# Side-chain replacements in a minibinder for an archaeal CBS domain protein

The target is a CBS domain protein from Archaea.

Target sequence: MLPELTEIGKRRRKLGLKQAQLARLAQVSQSMIAKIESGKIDPSFSKTKQIFEALEQQEHGERLTARDILTKNIISVNASEKLTHAIGLMKKHDISQLPVFSGENVVGSITEETILEKISSVDESTGRTGKQQDLSKLKISDVMDEPFPRVTEDTPSSLLGSLLAHSKAVLIVRKEKIIGIVTKADLLKTISA

Starting binder: NPPERESYFADIRYFMARVLKRLYKKKKINDEEFEEFMKEFEGADPEDVEEKFREFVRKIKKQ

Computed backbone of the complex, before any changes:
């Protein structure tokens, strides 16, 4: 049994969604949403189901926190290791981002973009193009970027989404210890149920 | 060349090919640029691959 049609507008507004946004999520026209909410039409069962499924997915996603989403198995590297080790792990696990540790402390990050920027830069100190740094001689500490953002396990999924617009990963902590990692792929799993 | 050196070159080739494919999918390079570099990349001696990739990336950034 589908909920009453009068709930569509109420639940949409509670989620902070505009009619156009709900229409996109439900794969229906904005005019259909407007007409349904004004009581001018009764949509087909198929269209009604699409709309309520979109609402339910959004409501479910808003209740989720980092604890519900994180991946516990963090694939990482040590700052003292060779850059080629990081490349090897990216290949082995088909991933594009790695936290960098020194001992138990996170001290940096390395991504495909980090490595690309190092590869593409001219060595300003030497000016030699034919004698550029051999990647096989670089340490991760030579190229790493700032650490990924760290947030608590109670952090809402919406905030994780916002952070992941600007970072490749987010580290999840419990009592000052890193317990997991969240990527866009992790968030997508919660949406495409 | 030692076996570890061959593994290094294989890993570098893999990484660079992966980056090139992403640039193509994001429309940062066109069909002609993608095909041209793929031919140069596959035809290069292992020791030259890294420098050829650097030259390619610098060329793209100047556009």
């Amino acid at each position: 049994m589908l909920p009453e049609l009068t709930e569509i507008g109420k639940r949409r507004r509670k989620l902070g969604l505009k009619q156009a946004q709900l229409a996109r999520l439900a794969q229906v026209s904005q005019s259909m949403i407007a007409k349904i909410e004004s009581g001018k039409i009764d949509p087909s069962f198929s269209k009604t189901k699409q709309i309520f499924e979109a609402l339910e997915q959004q409501e479910h996603g808003e209740r989720l926190t980092a604890r519900d989403i994180l991946t516990k198995n963090i694939i990482s590297v040590n700052a003292s290791e060779k850059l080629t080790h990081a490349i090897g792990l990216m290949k082995k696990h088909d991933i594009s981002q790695l936290p960098v540790f020194s001992g138990e402390n996170v001290v940096g990050s390395i991504t495909e973009e980090t490595i690309l920027e190092k590869i593409s830069s001219v060595d300003e100190s030497t000016g030699r193009t034919g004698k550029q740094q051999d990647l096989s001689k670089l340490k991760i500490s030579d190229v790493m970027d700032e650490p990924f953002p760290r947030v608590t396990e109670d952090t809402p999924s919406s905030l994780l989404g916002s952070l992941l617009a600007h970072s490749k990963a987010v580290l999840i902590v419990r009592k000052e210890k890193i317990i997991g990692i969240v990527t866009k792929a992790d968030l997508l799993k919660t949406i495409s149920a | 060349n030692p076996p570890e050196r061959e593994s290094y070159f294989a890993d570098i080739r893999y990484f660079m090919a992966r980056v090139l494919k992403r640039l193509y999918k994001k429309k940062k390079i066109n069909d002609e640029e993608f095909e041209e570099f793929m031919k140069e990349f596959e035809g290069a001696d292992p020791e030259d691959v890294e420098e050829k990739f650097r030259e390619f990336v610098r060329k793209i950034k100047k556009q």

Every structure and binding outcome here is a prediction, with no affinity experiment behind it.

## Y14W

The starting binder has no reliable docked position, so its Tyr14, in helix 1, has no assignable partners. What does tryptophan do here?

Computed binding goes up, and this mutant becomes the incumbent, the design to beat. Trp14 rests against target Met90 and Lys91, whose long side chains probably suit its broad ring.

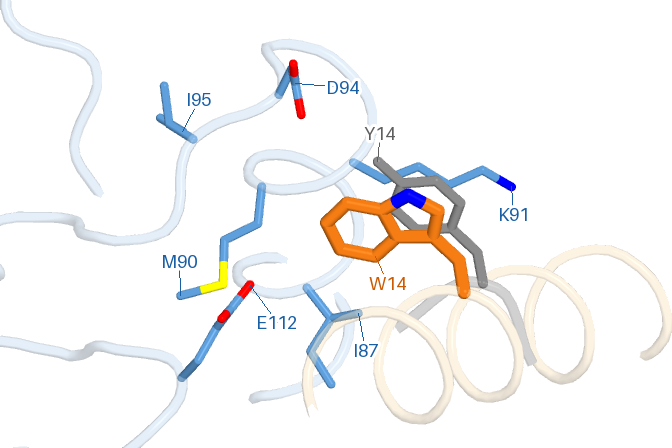
Y14W near target Ile87, Met90, Lys91 and Asp94, with the old side chain gray, the new one orange and target residues blue. Dashes in these pictures mark polar contacts in a single prediction; the discussion ignores those that don't recur across predictions.

## V57A

Binder Val57, in helix 3, touches target Leu116. How does the smaller alanine compare?

It is expected to enhance affinity and is kept. Ala57 meets target Leu116, Ile119 and Ser120, and binder Arg58 also reaches Ser120. A small side chain may let the helix sit closer.

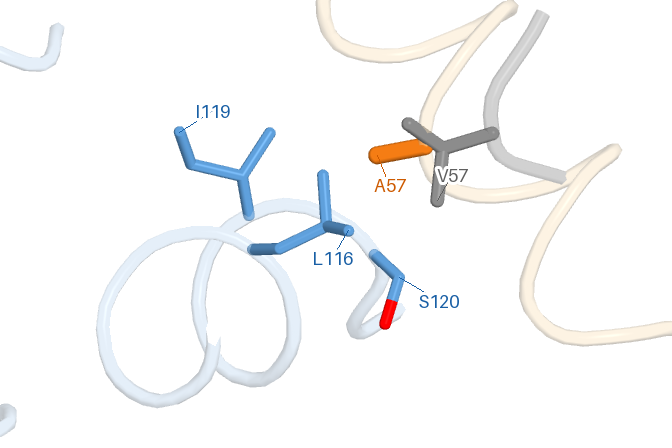
V57A beside target Leu116, Ile119 and Ser120.

## D11W

In helix 1, binder Asp11 forms a salt bridge with target Lys91. What follows when tryptophan takes its place?

Computed binding drops sharply, and the incumbent stays. The mutant cannot be docked reliably, perhaps because the ring is too bulky for this spot.

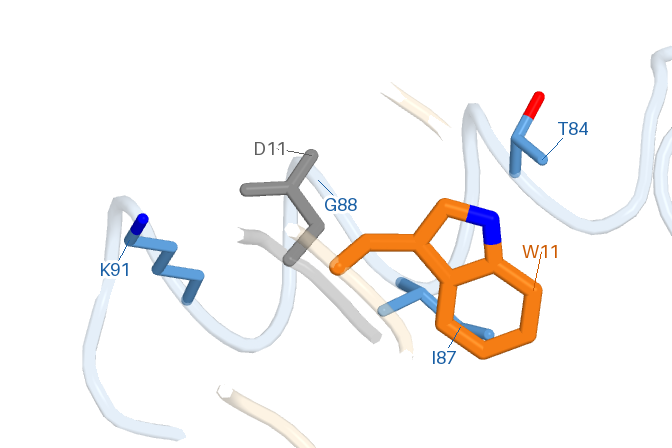
D11W with target Thr84, Ile87, Gly88 and Lys91.

## W14L

Binder Trp14 lies against target Met90 and Lys91. How does leucine fare there?

The mutant is inferior by the score and is dropped. Leu14 keeps Lys91 but loses Met90, and contacts shift elsewhere too. Leucine probably covers too little of this surface.

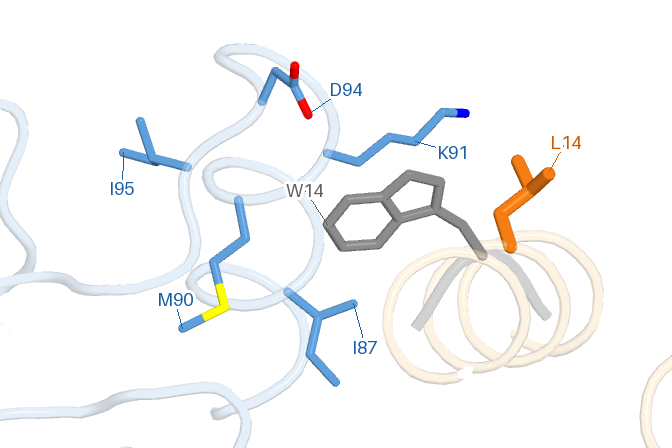
W14L near target Ile87, Met90 and Lys91.

## Y8V

Binder Tyr8, in helix 1, touches target Thr84 and Ser136 and hydrogen-bonds to the latter's backbone. What is the effect of valine?

Predicted affinity is essentially unchanged, so Tyr8 remains. Val8 touches only Thr84, suggesting that the link to Ser136 adds little.

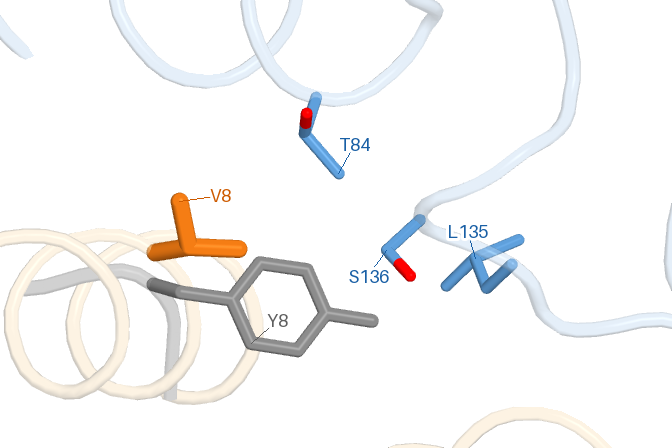
Y8V with target Thr84, Leu135 and Ser136.

## R18I, E50Q, F53S and A57S

Binder Arg18, in helix 1, pairs with target Asp94 and Glu112. In helix 3, Glu50 touches target Leu135 near the like-charged Asp134, Phe53 meets Leu116, Ile119 and Leu135, and Ala57 meets Leu116, Ile119 and Ser120. What happens when all four change?

The combination is expected to reduce affinity greatly and is discarded. No dependable complex emerges. Losing both salt bridges and nonpolar surface is a plausible cause, though no single replacement can be blamed.

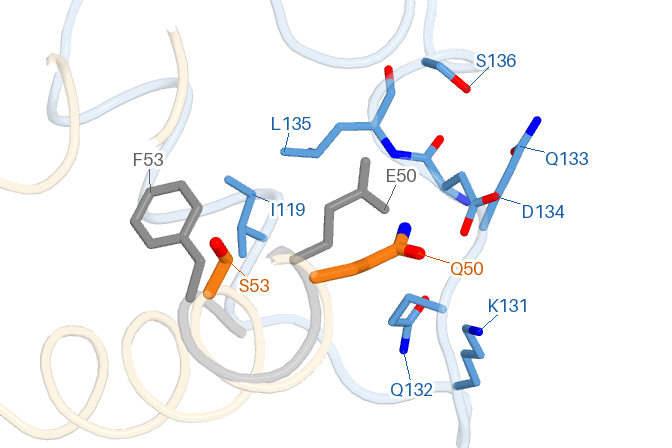
E50Q and F53S laid onto the earlier design's pose, near target Ile119, Asp134 and Leu135.

## D11L

Binder Asp11 still holds its salt bridge to target Lys91. How does leucine perform in its place?

This mutant is superior by the score and takes over. Leu11 nestles against target Thr84, Ile87, Gly88 and Lys91, while binder Trp14 gains Ile87. Medium-sized nonpolar bulk apparently outweighs the salt bridge, which also points to size as tryptophan's problem here.

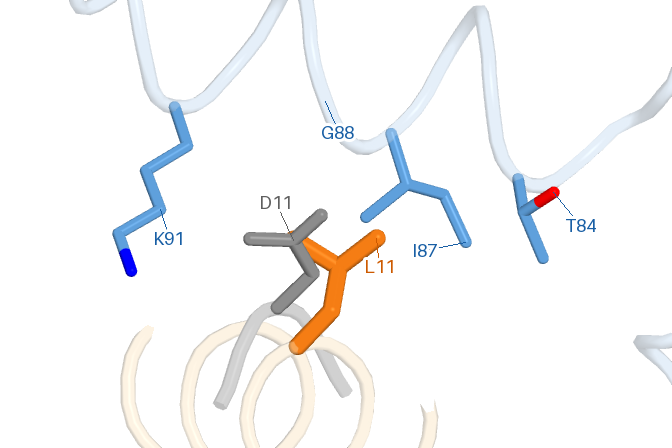
D11L beside target Thr84, Ile87, Gly88 and Lys91.

## E50L, F56Y, A57M and R58I

Along binder helix 3, Glu50 touches target Asp134, Phe56 grazes Leu116, Ala57 meets Leu116, Ile119 and Ser120, and Arg58 touches Val122. What do these replacements do together?

Computed binding goes down, and none is kept. Leu50 finds target Ile119 and Gln133, but Tyr56 has no lasting partner, Met57 retains only Leu116, and Ile58 just brushes Ser120. Methionine may push the helix away, although its effect is not isolated.

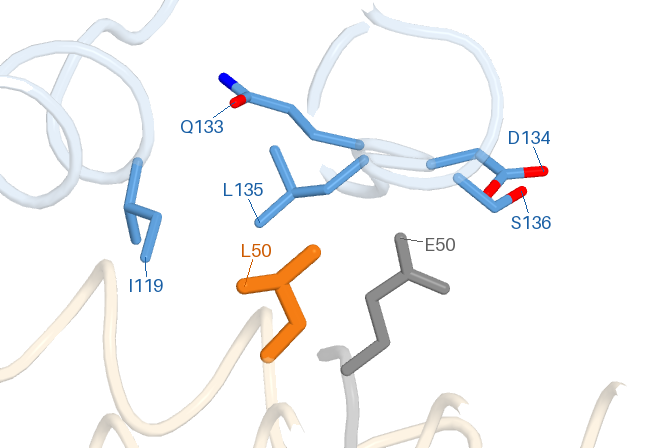
E50L near target Ile119, Gln133, Asp134 and Leu135.

## R54K

Binder Arg54, in helix 3, touches target Ile119 and hydrogen-bonds to the Gly130 backbone. Does lysine change anything?

The two designs are about level by the score, and arginine stays. Lys54 keeps Ile119 and bonds to the target's Gln133 backbone instead, so either long, basic side chain seems to serve.

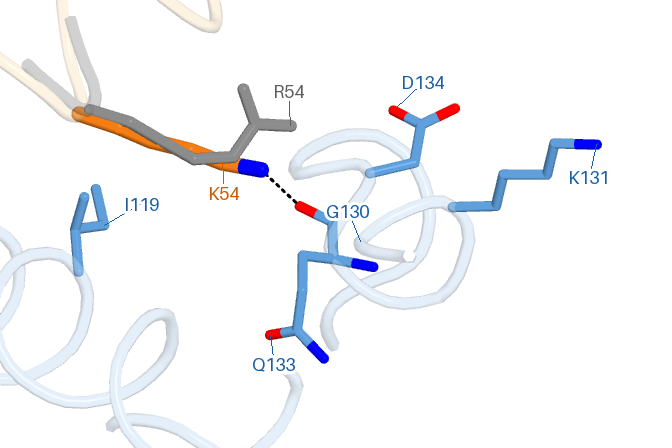
R54K with target Ile119, Gly130 and Gln133.

## E50D and K61M

Binder Glu50 sits against the like-charged target Asp134. Further along helix 3, Lys61 pairs with target Glu117 and touches Ser120. How does this double mutant compare?

Computed binding rises, making it the incumbent. Asp50 remains near Asp134 but touches target Leu135 and hydrogen-bonds to its backbone. Met61 gives up the salt bridge and lies across Leu116, Glu117 and Ser120, while binder Arg5 gains a salt bridge to Asp134. The new polar links or the added nonpolar contact could be responsible, so the credit is shared.

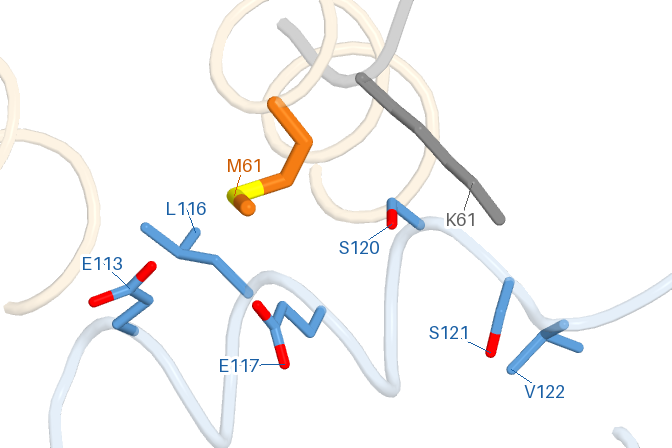
K61M beside target Leu116, Glu117 and Ser120.

## I12L

Binder Ile12, in helix 1, only skims target Ile87. What comes of using its isomer, leucine?

The replacement is expected to reduce affinity, so Ile12 stays. Leu12 skims Ile87 too, and binder Arg18 even gains contact with target Glu112. The contacts do not explain the decline.

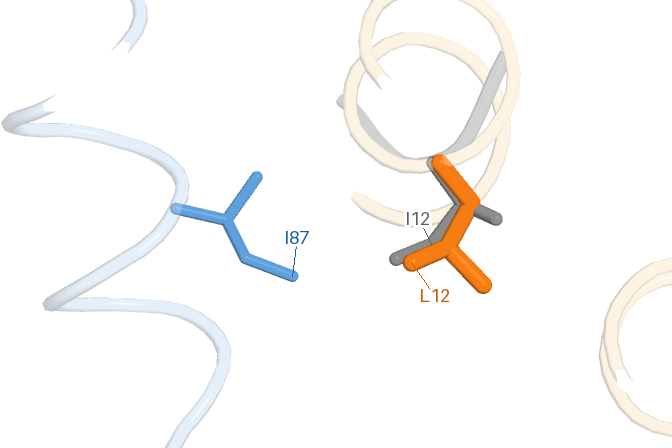
I12L near target Ile87.

## E4K, E6L, L20T and R22K

Binder Glu4, in a loop, and Glu6 and Leu20, in helix 1, have no persistent target partners. Arg22, also in helix 1, pairs with target Glu112. What is the combined effect?

The mutant is superior by the score, and all four replacements carry forward. Lys22 keeps the salt bridge, leans on Glu112 and hydrogen-bonds to target Ser96, as binder Arg18 now does too. The other three remain out of steady contact. The richer polar network may explain the gain, but indirect effects cannot be excluded.

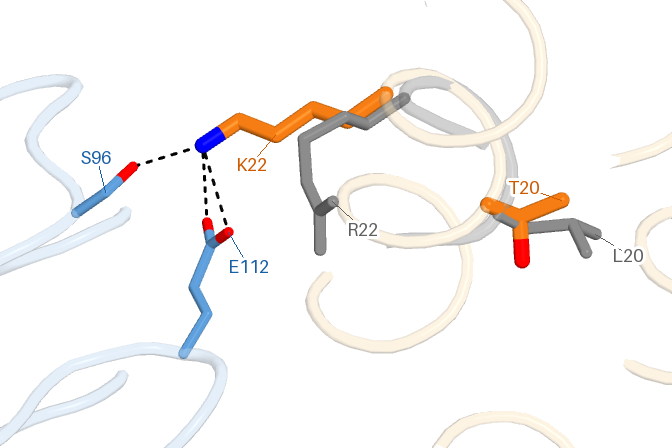
R22K and L20T, with target Ser96 and Glu112.

## D45E

Asp45, in a binder loop, makes no lasting contact with the target. What does the longer glutamate do?

Computed binding holds steady, and the incumbent stands. Glu45 likewise has no partner, and keeping the same charge away from the interface probably matters little.

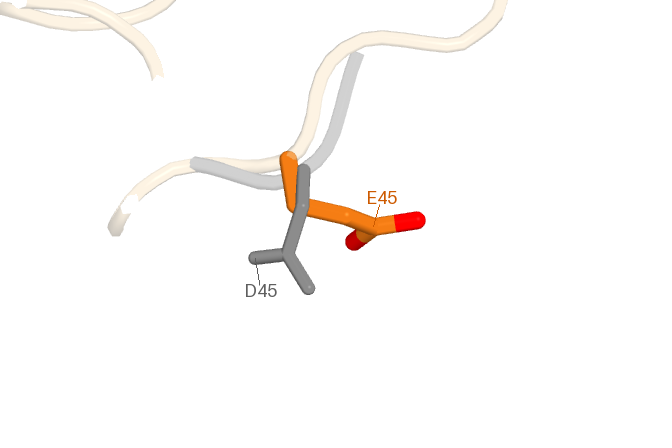
D45E, with no target residue close enough to draw.

## R18P

Binder Arg18 forms salt bridges with target Asp94 and Glu112 and a hydrogen bond with Ser96. How does proline fare?

It is far inferior by the score and is rejected. No trustworthy docking remains. Proline cannot make those bonds and tends to disrupt helices, so both effects may contribute.

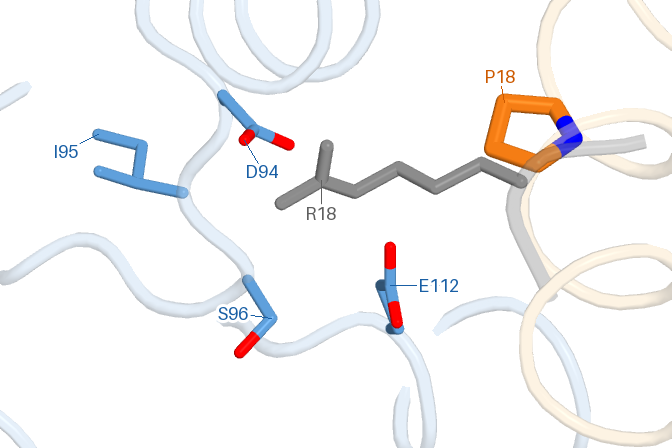
R18P near target Asp94, Ser96 and Glu112.

## L23F and R54K

Binder Leu23, in helix 1, has no regular target contact. Arg54 now touches target Ile119 and Gln132, hydrogen-bonding to Gln132 and the Gln133 backbone. What results from replacing both?

Expected affinity stays about the same, and neither replacement is adopted. Phe23 finds no steady partner, while Lys54 keeps Ile119 and trades the hydrogen bonds for a salt bridge with target Asp123, apparently an even exchange.

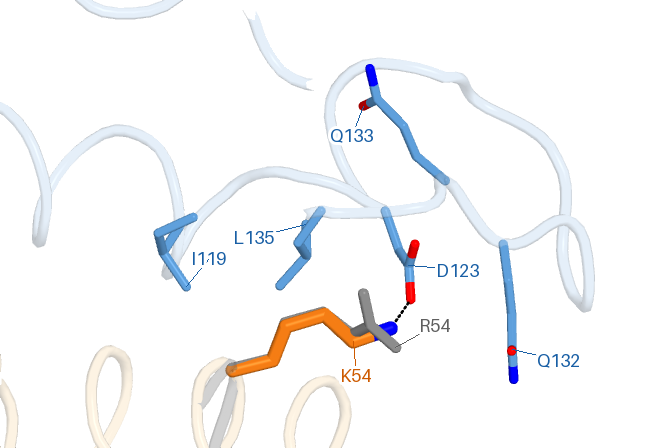
R54K with target Ile119, Asp123, Gln132 and Gln133.

## What the target wants from a binder

The best design overall carries E4K, E6L, D11L, Y14W, L20T, R22K, E50D, V57A and K61M. Its interface is modelled with confidence, and its computed binding is far above the starting binder's.

Final binder: NPPKRLSYFALIRWFMARVTKKLYKKKKINDEEFEEFMKEFEGADPEDVDEKFREFARKIMKQ

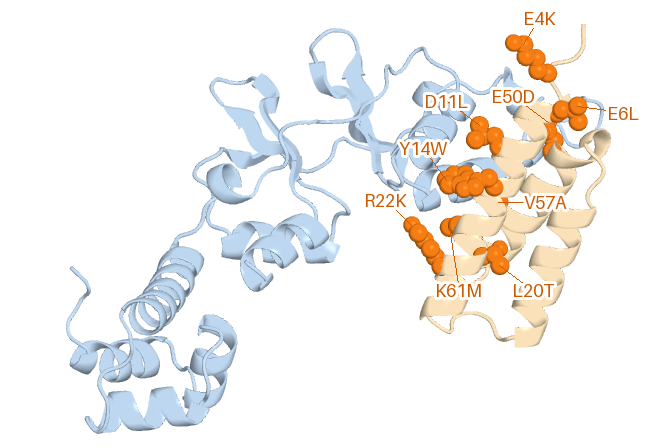
The final complex, with the target pale blue, the binder pale orange and side chains that differ from the start as orange spheres.

On binder helix 1, the predictions favor a medium nonpolar residue at 11, against target Thr84, Ile87 and Gly88, and tryptophan at 14, over Ile87, Met90 and Lys91. Phe15 and Val19 extend the nonpolar face to target Leu116, though neither was varied. Basic side chains at 18 and 22 suit the target's polar patch of Asp94, Ser96 and Glu112.

On helix 3, the predictions favor a small residue at 57, facing target Leu116, Ile119 and Ser120, flanked by nonpolar Phe53, Phe56 and Met61. Asp50 reaches the target's Leu135 backbone, and Arg58 pairs with Asp123. Support for Asp50, Met61 and Lys22 comes only from combined replacements. Position 54 accepts arginine or lysine, and positions 8 and 45 tolerate the changes tried.

The predictions argue against tryptophan at 11, leucine at 12 or 14 and proline at 18. Less certainly, they disfavor bulk at 57, or removing the charge at 18 together with the aromatic ring at 53.